Reshaping a minibinder against a Christiangramia response regulator

A single tyrosine is the only aromatic residue in this binding site, surrounded by isoleucines, a methionine, a proline and several charged groups. The target is a two-component response regulator from Christiangramia, possibly just one domain of it, and the binder is a helical protein of 65 residues. All structures and binding outcomes here are computer predictions, with nothing measured.

Target sequence: MKKSVCIIDDDEIYQKIVSKMVERSGSFSEAKYFTQSIQALDYLKNEGSLTEIVLLDINMPQMDGWQLLREISENQPAIFQQTSIYIVSSSIAESDREKAKMFPALKGFITKPITISKLKEVAENKA

Starting binder: SSAEDARIIRQARYGLRMLYGMFRKLKRAGAPEGAIRFVANLMYDVIRDYGPYLENIEEILRELQ

Backbone model:
Amino acid sequence: MKKSVCIIDDDEIYQKIVSKMVERSGSFSEAKYFTQSIQALDYLKNEGSLTEIVLLDINMPQMDGWQLLREISENQPAIFQQTSIYIVSSSIAESDREKAKMFPALKGFITKPITISKLKEVAENKA
Amino acid sequence: SSAEDARIIRQARYGLRMLYGMFRKLKRAGAPEGAIRFVANLMYDVIRDYGPYLENIEEILRELQ
């Protein structure tokens, strides 16, 4: 049974590229794309039980990925039990790994750009 | 707006360079032709839509030939 994915990244061009990779992977029954973290947060709060996998970019304006995770942890922590959340970044620094310790439910890190191979791994819970 | 246009052009430039890196990595690894062509087609889409605003892409265009 294929899973649903929610991809959160403010880069509109990257999201267009990623949407084509998601389609080619054939690994997901549904995909939602958000370029604004606040809208993604609202979606997860209201429809989060429909999303099984989240690919969350760290570097976003207004509310970055860490702030979004803090909001979930404080206001809707059940989301961590319902969804597998991966951090996505162009570069994964030691400081990012230290911040991730505050969110032990995170499934892992993915270096941008995500590949079709990585999408298949994530869909199978092997990333 | 002018600020929005600059942002989109910056994102397109970054996206093309990321795809180019993927393209070269796949070629060096001897990946299947279909996988290489898929990435190349994504690059062509970005160039089609934003090419007039992109600079220093002559090397990329030659390699796609």

The binder's first two helices meet a target helix running through Ile13, Tyr14, Ile17, Met21 and Arg24, along with the loop carrying Pro113. Every replacement is in the binder, and each round builds on the best design so far.

The first round tries I57T in helix 3, where Ile57 has no steady contact with the target. This likely favors complex formation, and it is carried forward. Thr57 has no steady contact either, so any benefit is presumably indirect.

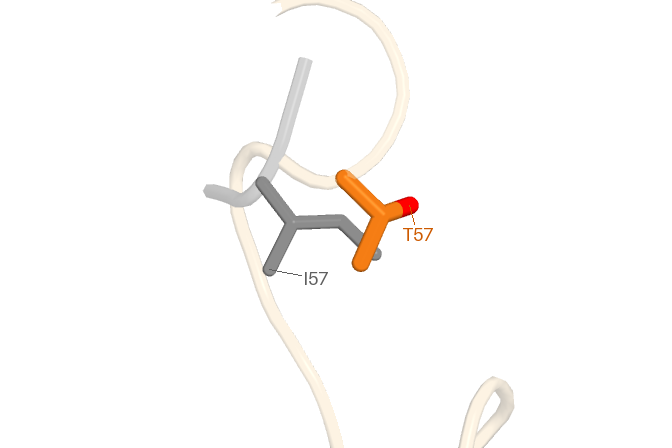
I57T, with the old side chain gray and the new one orange; target residues, blue in these close-ups, are too distant to appear. Here and below, any dashes link polar atoms that lie close in one sampled model; the discussion ignores those that don't recur across predictions.

R7I removes the helix 1 arginine that forms a salt bridge with target Glu12. The predicted outcome is an essentially unchanged complex, so Arg7 stays. Ile7 makes no lasting contact, while binder Val46 now packs against target Ile17. The salt bridge appears dispensable.

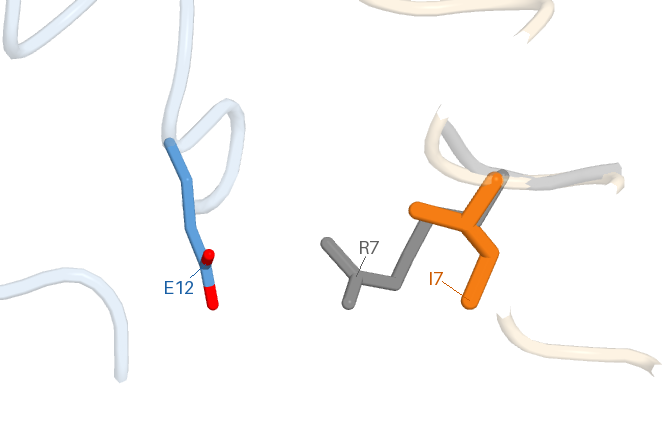
R7I beside target Glu12.

L19D changes a helix 1 leucine that rests on target Ile17. With it applied, binding is expected to weaken sharply. No reliable pose emerges, probably because aspartate would have to shed its water against a hydrocarbon surface with no compensating partner.

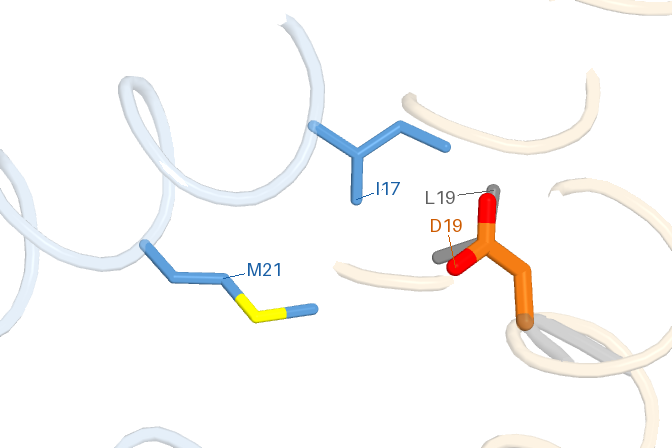
L19D, overlaid on the earlier pose, with target Ile17 and Met21.

Q11T and M18W come together in helix 1. Gln11 touches target Asp11 and Ile13 and hydrogen bonds to the Glu12 backbone, while Met18 lies against target Tyr14, Ile17 and Pro113. The prediction places the pair far below the best design so far. Thr11 keeps only Asp11. Trp18 adds target Met21 and binder Arg7 gains a salt bridge to target Asp10, but binder Met22 loses Pro113. Threonine's short reach or tryptophan's bulk could be responsible.

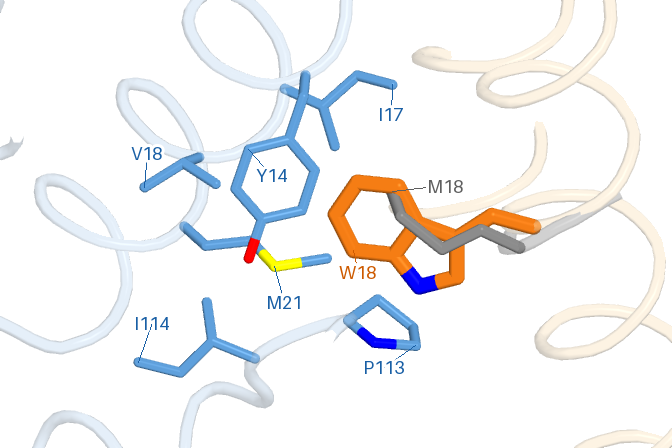
M18W among target Tyr14, Ile17, Met21 and Pro113.

R7F and Y50F alter the arginine paired with target Glu12 and a helix 2 tyrosine that packs on target Ile13 and hydrogen bonds to Lys16. Predicted affinity declines steeply, with no convincing pose. Since Arg7 was replaceable earlier, the missing hydroxyl is a suspect, though phenylalanine at position 7 may bring its own trouble.

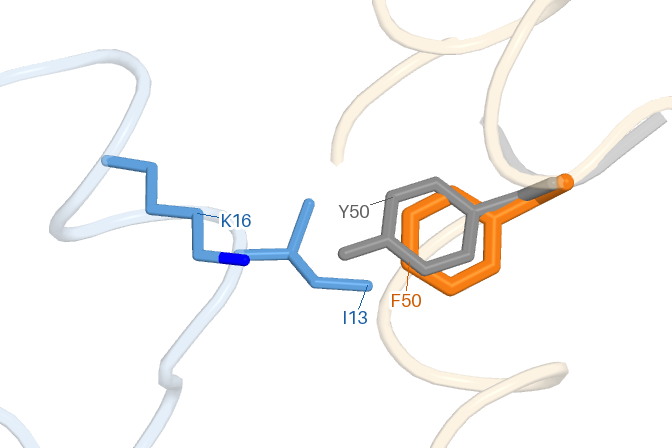
Y50F, overlaid on the earlier pose, with target Ile13 and Lys16.

The next round combines Y14F and L42Q. The binder's Tyr14, in helix 1, grazes target Asp11, Tyr14, Ser90, Lys112 and Pro113, and Leu42 in helix 2 leans on target Lys20. Together they likely disfavor complex formation strongly, and the binder has no dependable placement. Losing either the hydroxyl or leucine's nonpolar contact with the lysine chain might explain it.

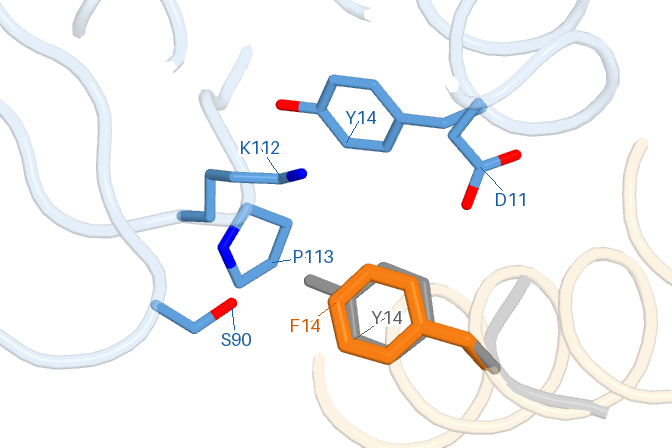
Y14F, overlaid on the earlier pose, with target Asp11, Tyr14, Ser90, Lys112 and Pro113.

Q11Y and G34R replace the glutamine at target residues 11 to 13 and a helix 2 glycine whose backbone hydrogen bonds to target Arg24. The computed outcome is a greatly destabilized complex, without a trustworthy pose. Tyrosine may not fit glutamine's spot, and the new arginine could repel Arg24.

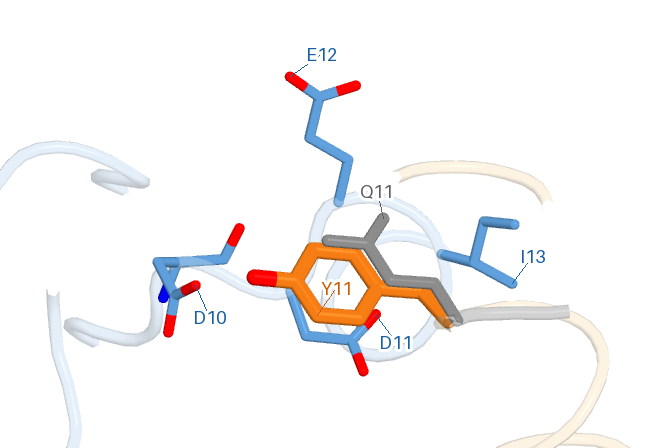
Q11Y, overlaid on the earlier pose, with target Asp10, Asp11, Glu12 and Ile13.

M18E and F38L change the methionine on target Tyr14, Ile17 and Pro113 and the helix 2 phenylalanine spanning target Lys20, Met21, Arg24 and Ile116. With both applied, modelled binding weakens drastically and no pose is well supported. Putting a charge on one nonpolar patch while covering less of another is a plausible cause.

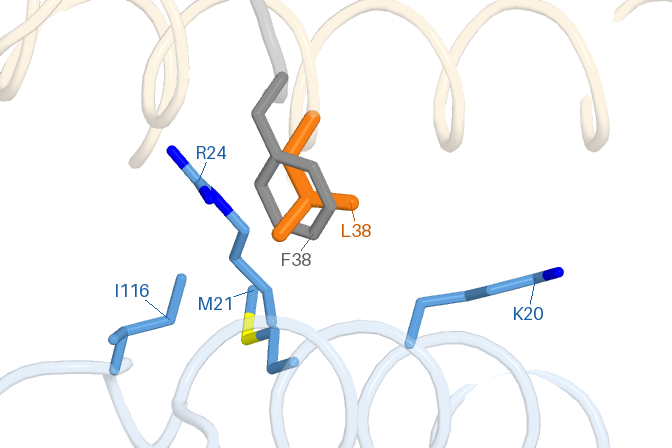
F38L with target Lys20, Met21, Arg24 and Ile116.

R7K and A12L affect the salt bridge to target Glu12 and a helix 1 alanine that only brushes target Ile13. The pair is predicted to fall far below the best design so far. The binder adopts a different pose, with Leu12 on target Pro113 and Lys7 lacking a steady partner. Leucine may be too large for the original arrangement.

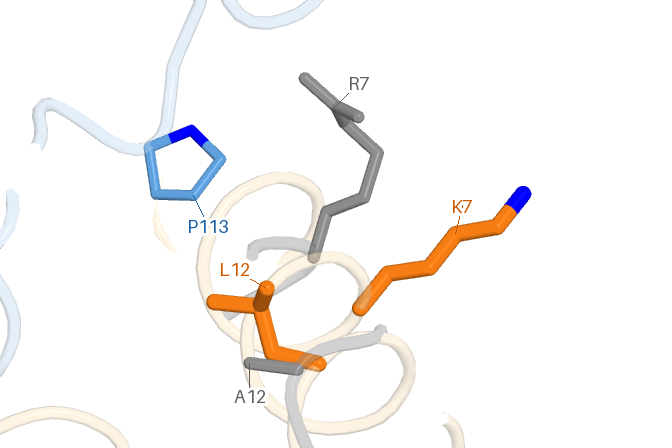
A12L and R7K with target Pro113, the old binder overlaid on the new pose.

M18F and F38V revisit the methionine by target Tyr14 and the phenylalanine by target Met21 and Arg24. Expected affinity drops heavily, and no credible pose is found. Both new residues are hydrophobic, which suggests that shape matters too: phenylalanine is stiffer than methionine, and valine has little reach.

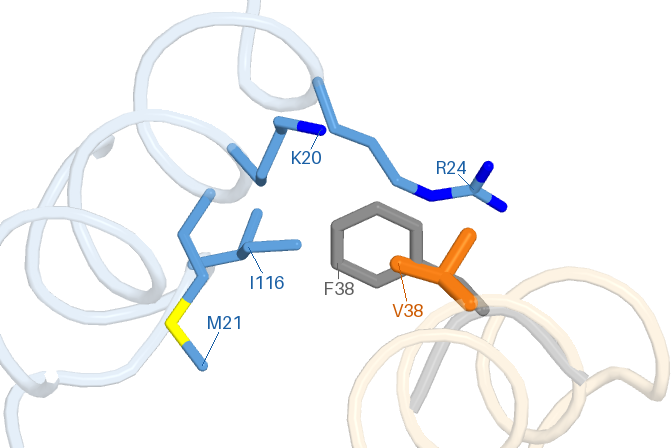
F38V, overlaid on the earlier pose, with target Lys20, Met21, Arg24 and Ile116.

I9R and G15A both sit in helix 1, where Ile9 has no steady target contact and Gly15 lightly touches target Ile17. They likely favor complex formation, and both join I57T in the best design so far. Arg9 stays clear of the target, while Ala15 grazes Ile13 as well as Ile17. Alanine may steady the helix and fill a small gap, and arginine may suit a solvent-facing position, but their contributions cannot be separated.

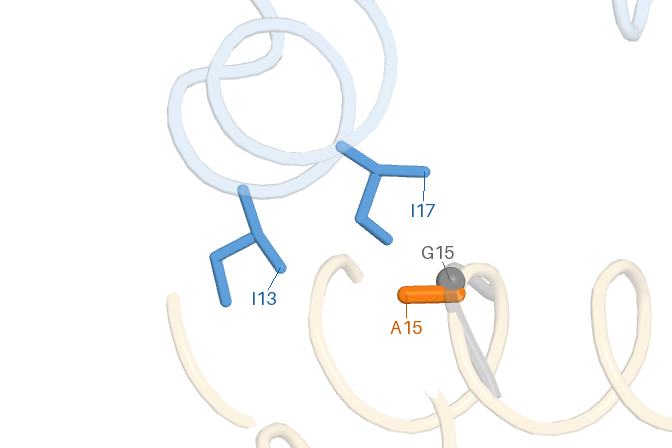
G15A beside target Ile13 and Ile17.

L19Y puts a ring in place of the leucine on target Ile17. The predicted outcome is a less stable complex. Tyr19 reaches target Tyr14, Ile17, Met21 and Pro113, and binder Tyr14 and Leu42 gain contacts with target Ser90 and Ile17, respectively. However, binder Met18 loses Ile17 and Gly34 loses its bond to Arg24, so the ring seems to gain ground at its neighbors' expense.

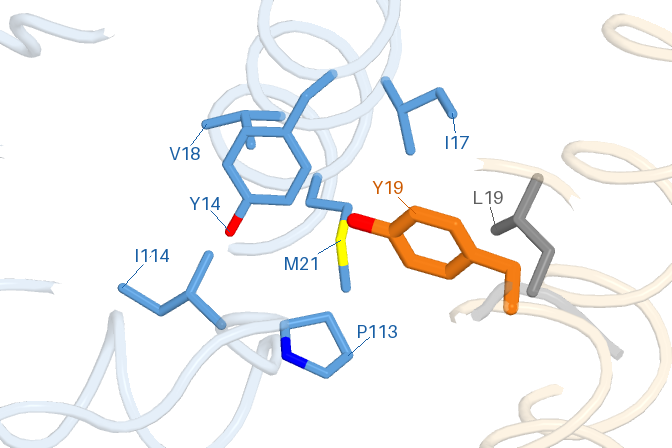
L19Y among target Tyr14, Ile17, Met21 and Pro113.

V46L and Y50D change a helix 2 valine just touching target Ile17 and the tyrosine on target Ile13 and Lys16. With these applied, binding should be much weaker, according to the prediction. Leu46 skims Ile13, Asp50 forms a salt bridge with Lys16, and binder Tyr14 packs on target Lys112. The charge pair may be poor compensation for the ring on Ile13, although Leu46 could also contribute.

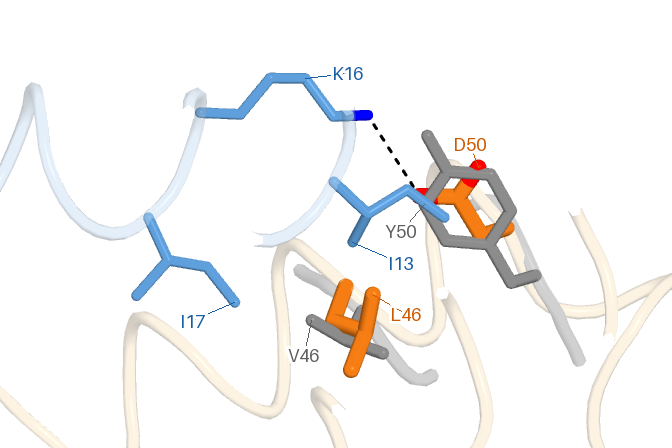
Y50D and V46L with target Ile13, Lys16 and Ile17.

A12V and F38Y enlarge the alanine near target Ile13 and the phenylalanine on target Lys20, Met21, Arg24 and Ile116. The prediction puts them far below the best design so far. Val12 packs on Ile13, and Tyr38 hydrogen bonds to the Lys20 backbone but loses Met21. Binder Gly34 also lets go of Arg24. Either addition may nudge the helices out of position.

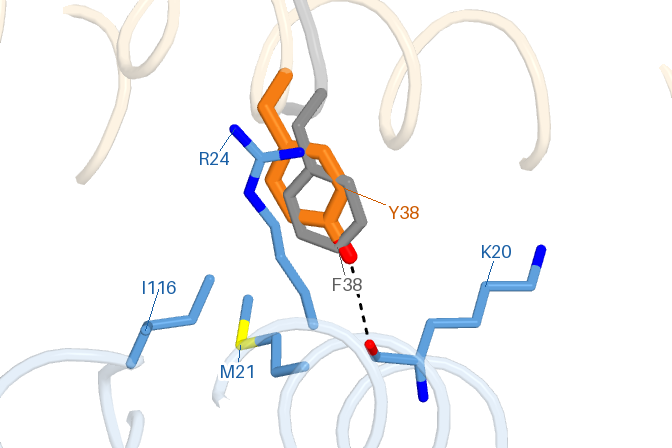
F38Y with target Lys20, Met21, Arg24 and Ile116.

G34D adds a side chain to the glycine whose backbone bonds to target Arg24. Predicted affinity shows no real change, and Gly34 stays. Asp34 keeps that bond and adds a salt bridge to Arg24, perhaps gaining little because water already satisfies both charges.

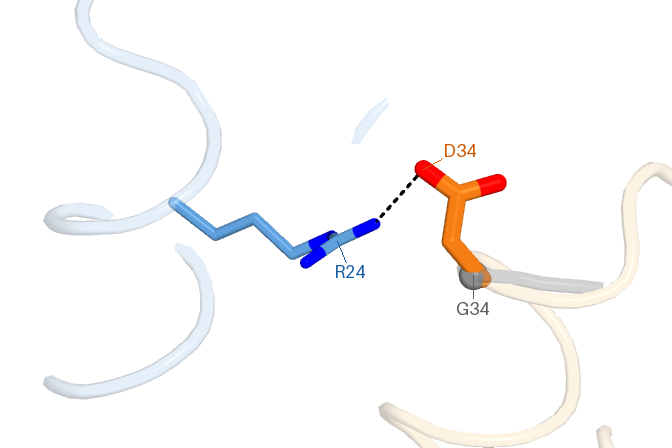
G34D beside target Arg24.

I8E replaces a helix 1 isoleucine in slight contact with target Ile13. It likely leaves complex formation unaffected and is not kept. Glu8 makes the same glancing contact, suggesting a peripheral position that tolerates charge.

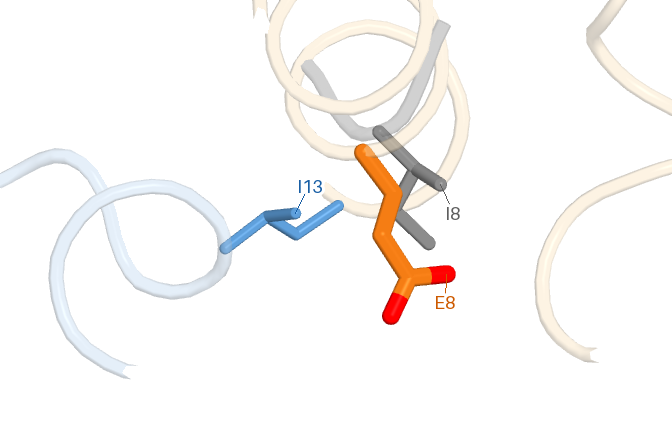
I8E near target Ile13.

A12F, on its own, changes the alanine that brushes target Ile13. The modelled outcome is a destabilized complex. Phe12 still hardly meets Ile13, though binder Val46 now packs on target Ile13 and Ile17. These contacts do not explain the loss, but every larger residue tried here belongs to a poorer design.

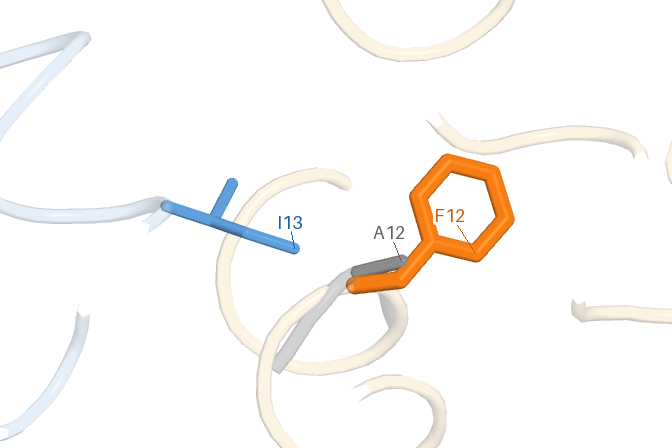
A12F near target Ile13.

F38L and L42I alter the two helix 2 residues on target Lys20, with Phe38 also covering Met21, Arg24 and Ile116. With both applied, binding is expected to weaken. Ile42 adds target Ile17, but Leu38 retains only Arg24 and Ile116, so the reduced coverage may outweigh the gain.

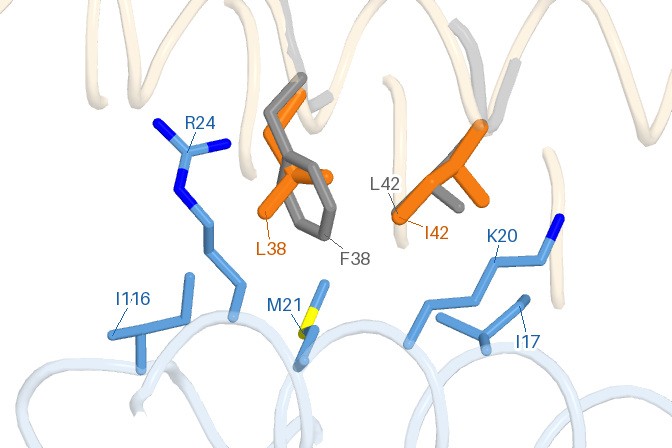
F38L and L42I with target Ile17, Lys20, Met21, Arg24 and Ile116.

Q11N and M18Y shorten the glutamine bonded to the target's Glu12 backbone and enlarge the methionine on target Tyr14, Ile17 and Pro113. The prediction places them below the best design so far. Asn11 keeps its packing but loses the hydrogen bond. Tyr18 adds target Met21 and a bond to the Ile114 backbone, while binder Met22 loses Pro113 and Tyr50 loses its bond to Lys16. As with tryptophan, a ring at 18 may crowd Met22.

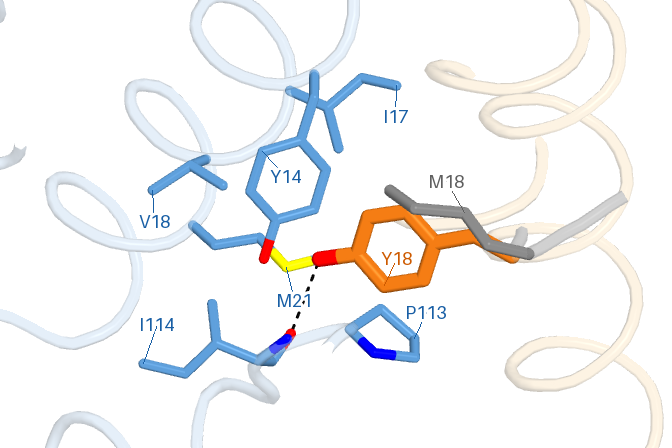
M18Y among target Tyr14, Ile17, Met21, Pro113 and Ile114.

The best design overall carries I9R, G15A and I57T. It is predicted to bind far better than the starting design, with a confidently modelled interface.

Final binder: SSAEDARIRRQARYALRMLYGMFRKLKRAGAPEGAIRFVANLMYDVIRDYGPYLENTEEILRELQ

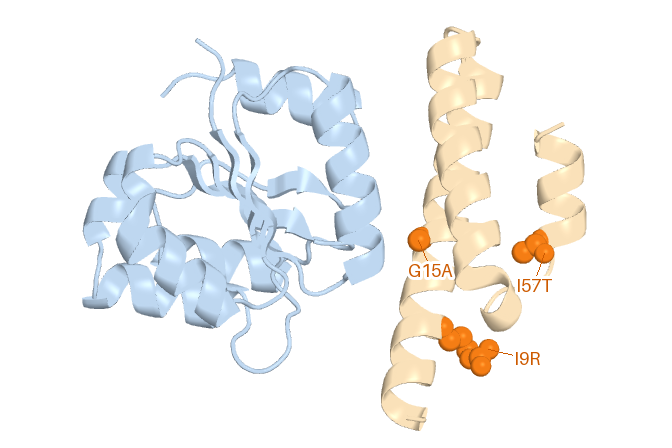
The final complex, with the target pale blue, the binder pale orange and side chains that differ from the start as orange spheres.

For this target, the predictions favor a close nonpolar fit over Tyr14, Ile17, Met21 and Pro113, supplied by binder Met18, Leu19 and Met22, with little Ala15 alongside. On helix 2, they favor Phe38 and Leu42 around target Lys20, with the ring extending to Met21, Arg24 and Ile116. The polar anchors are binder Gln11, long enough to reach the target's Glu12 backbone, and Tyr50, which offers a ring to Ile13 and a hydroxyl to Lys16. Binder Tyr14 rests on the target's own tyrosine. Many of these preferences come from paired replacements and remain tentative.

The clearest things to avoid are an acidic residue or a tyrosine at binder position 19 and bulk at position 12, with rings at 18 also suspect. Removing the salt bridge at 7, or adding charge at 8 or 34, can make little predicted difference. Above all, the predictions favor preserving the existing packing, since added contacts often arrive with losses nearby.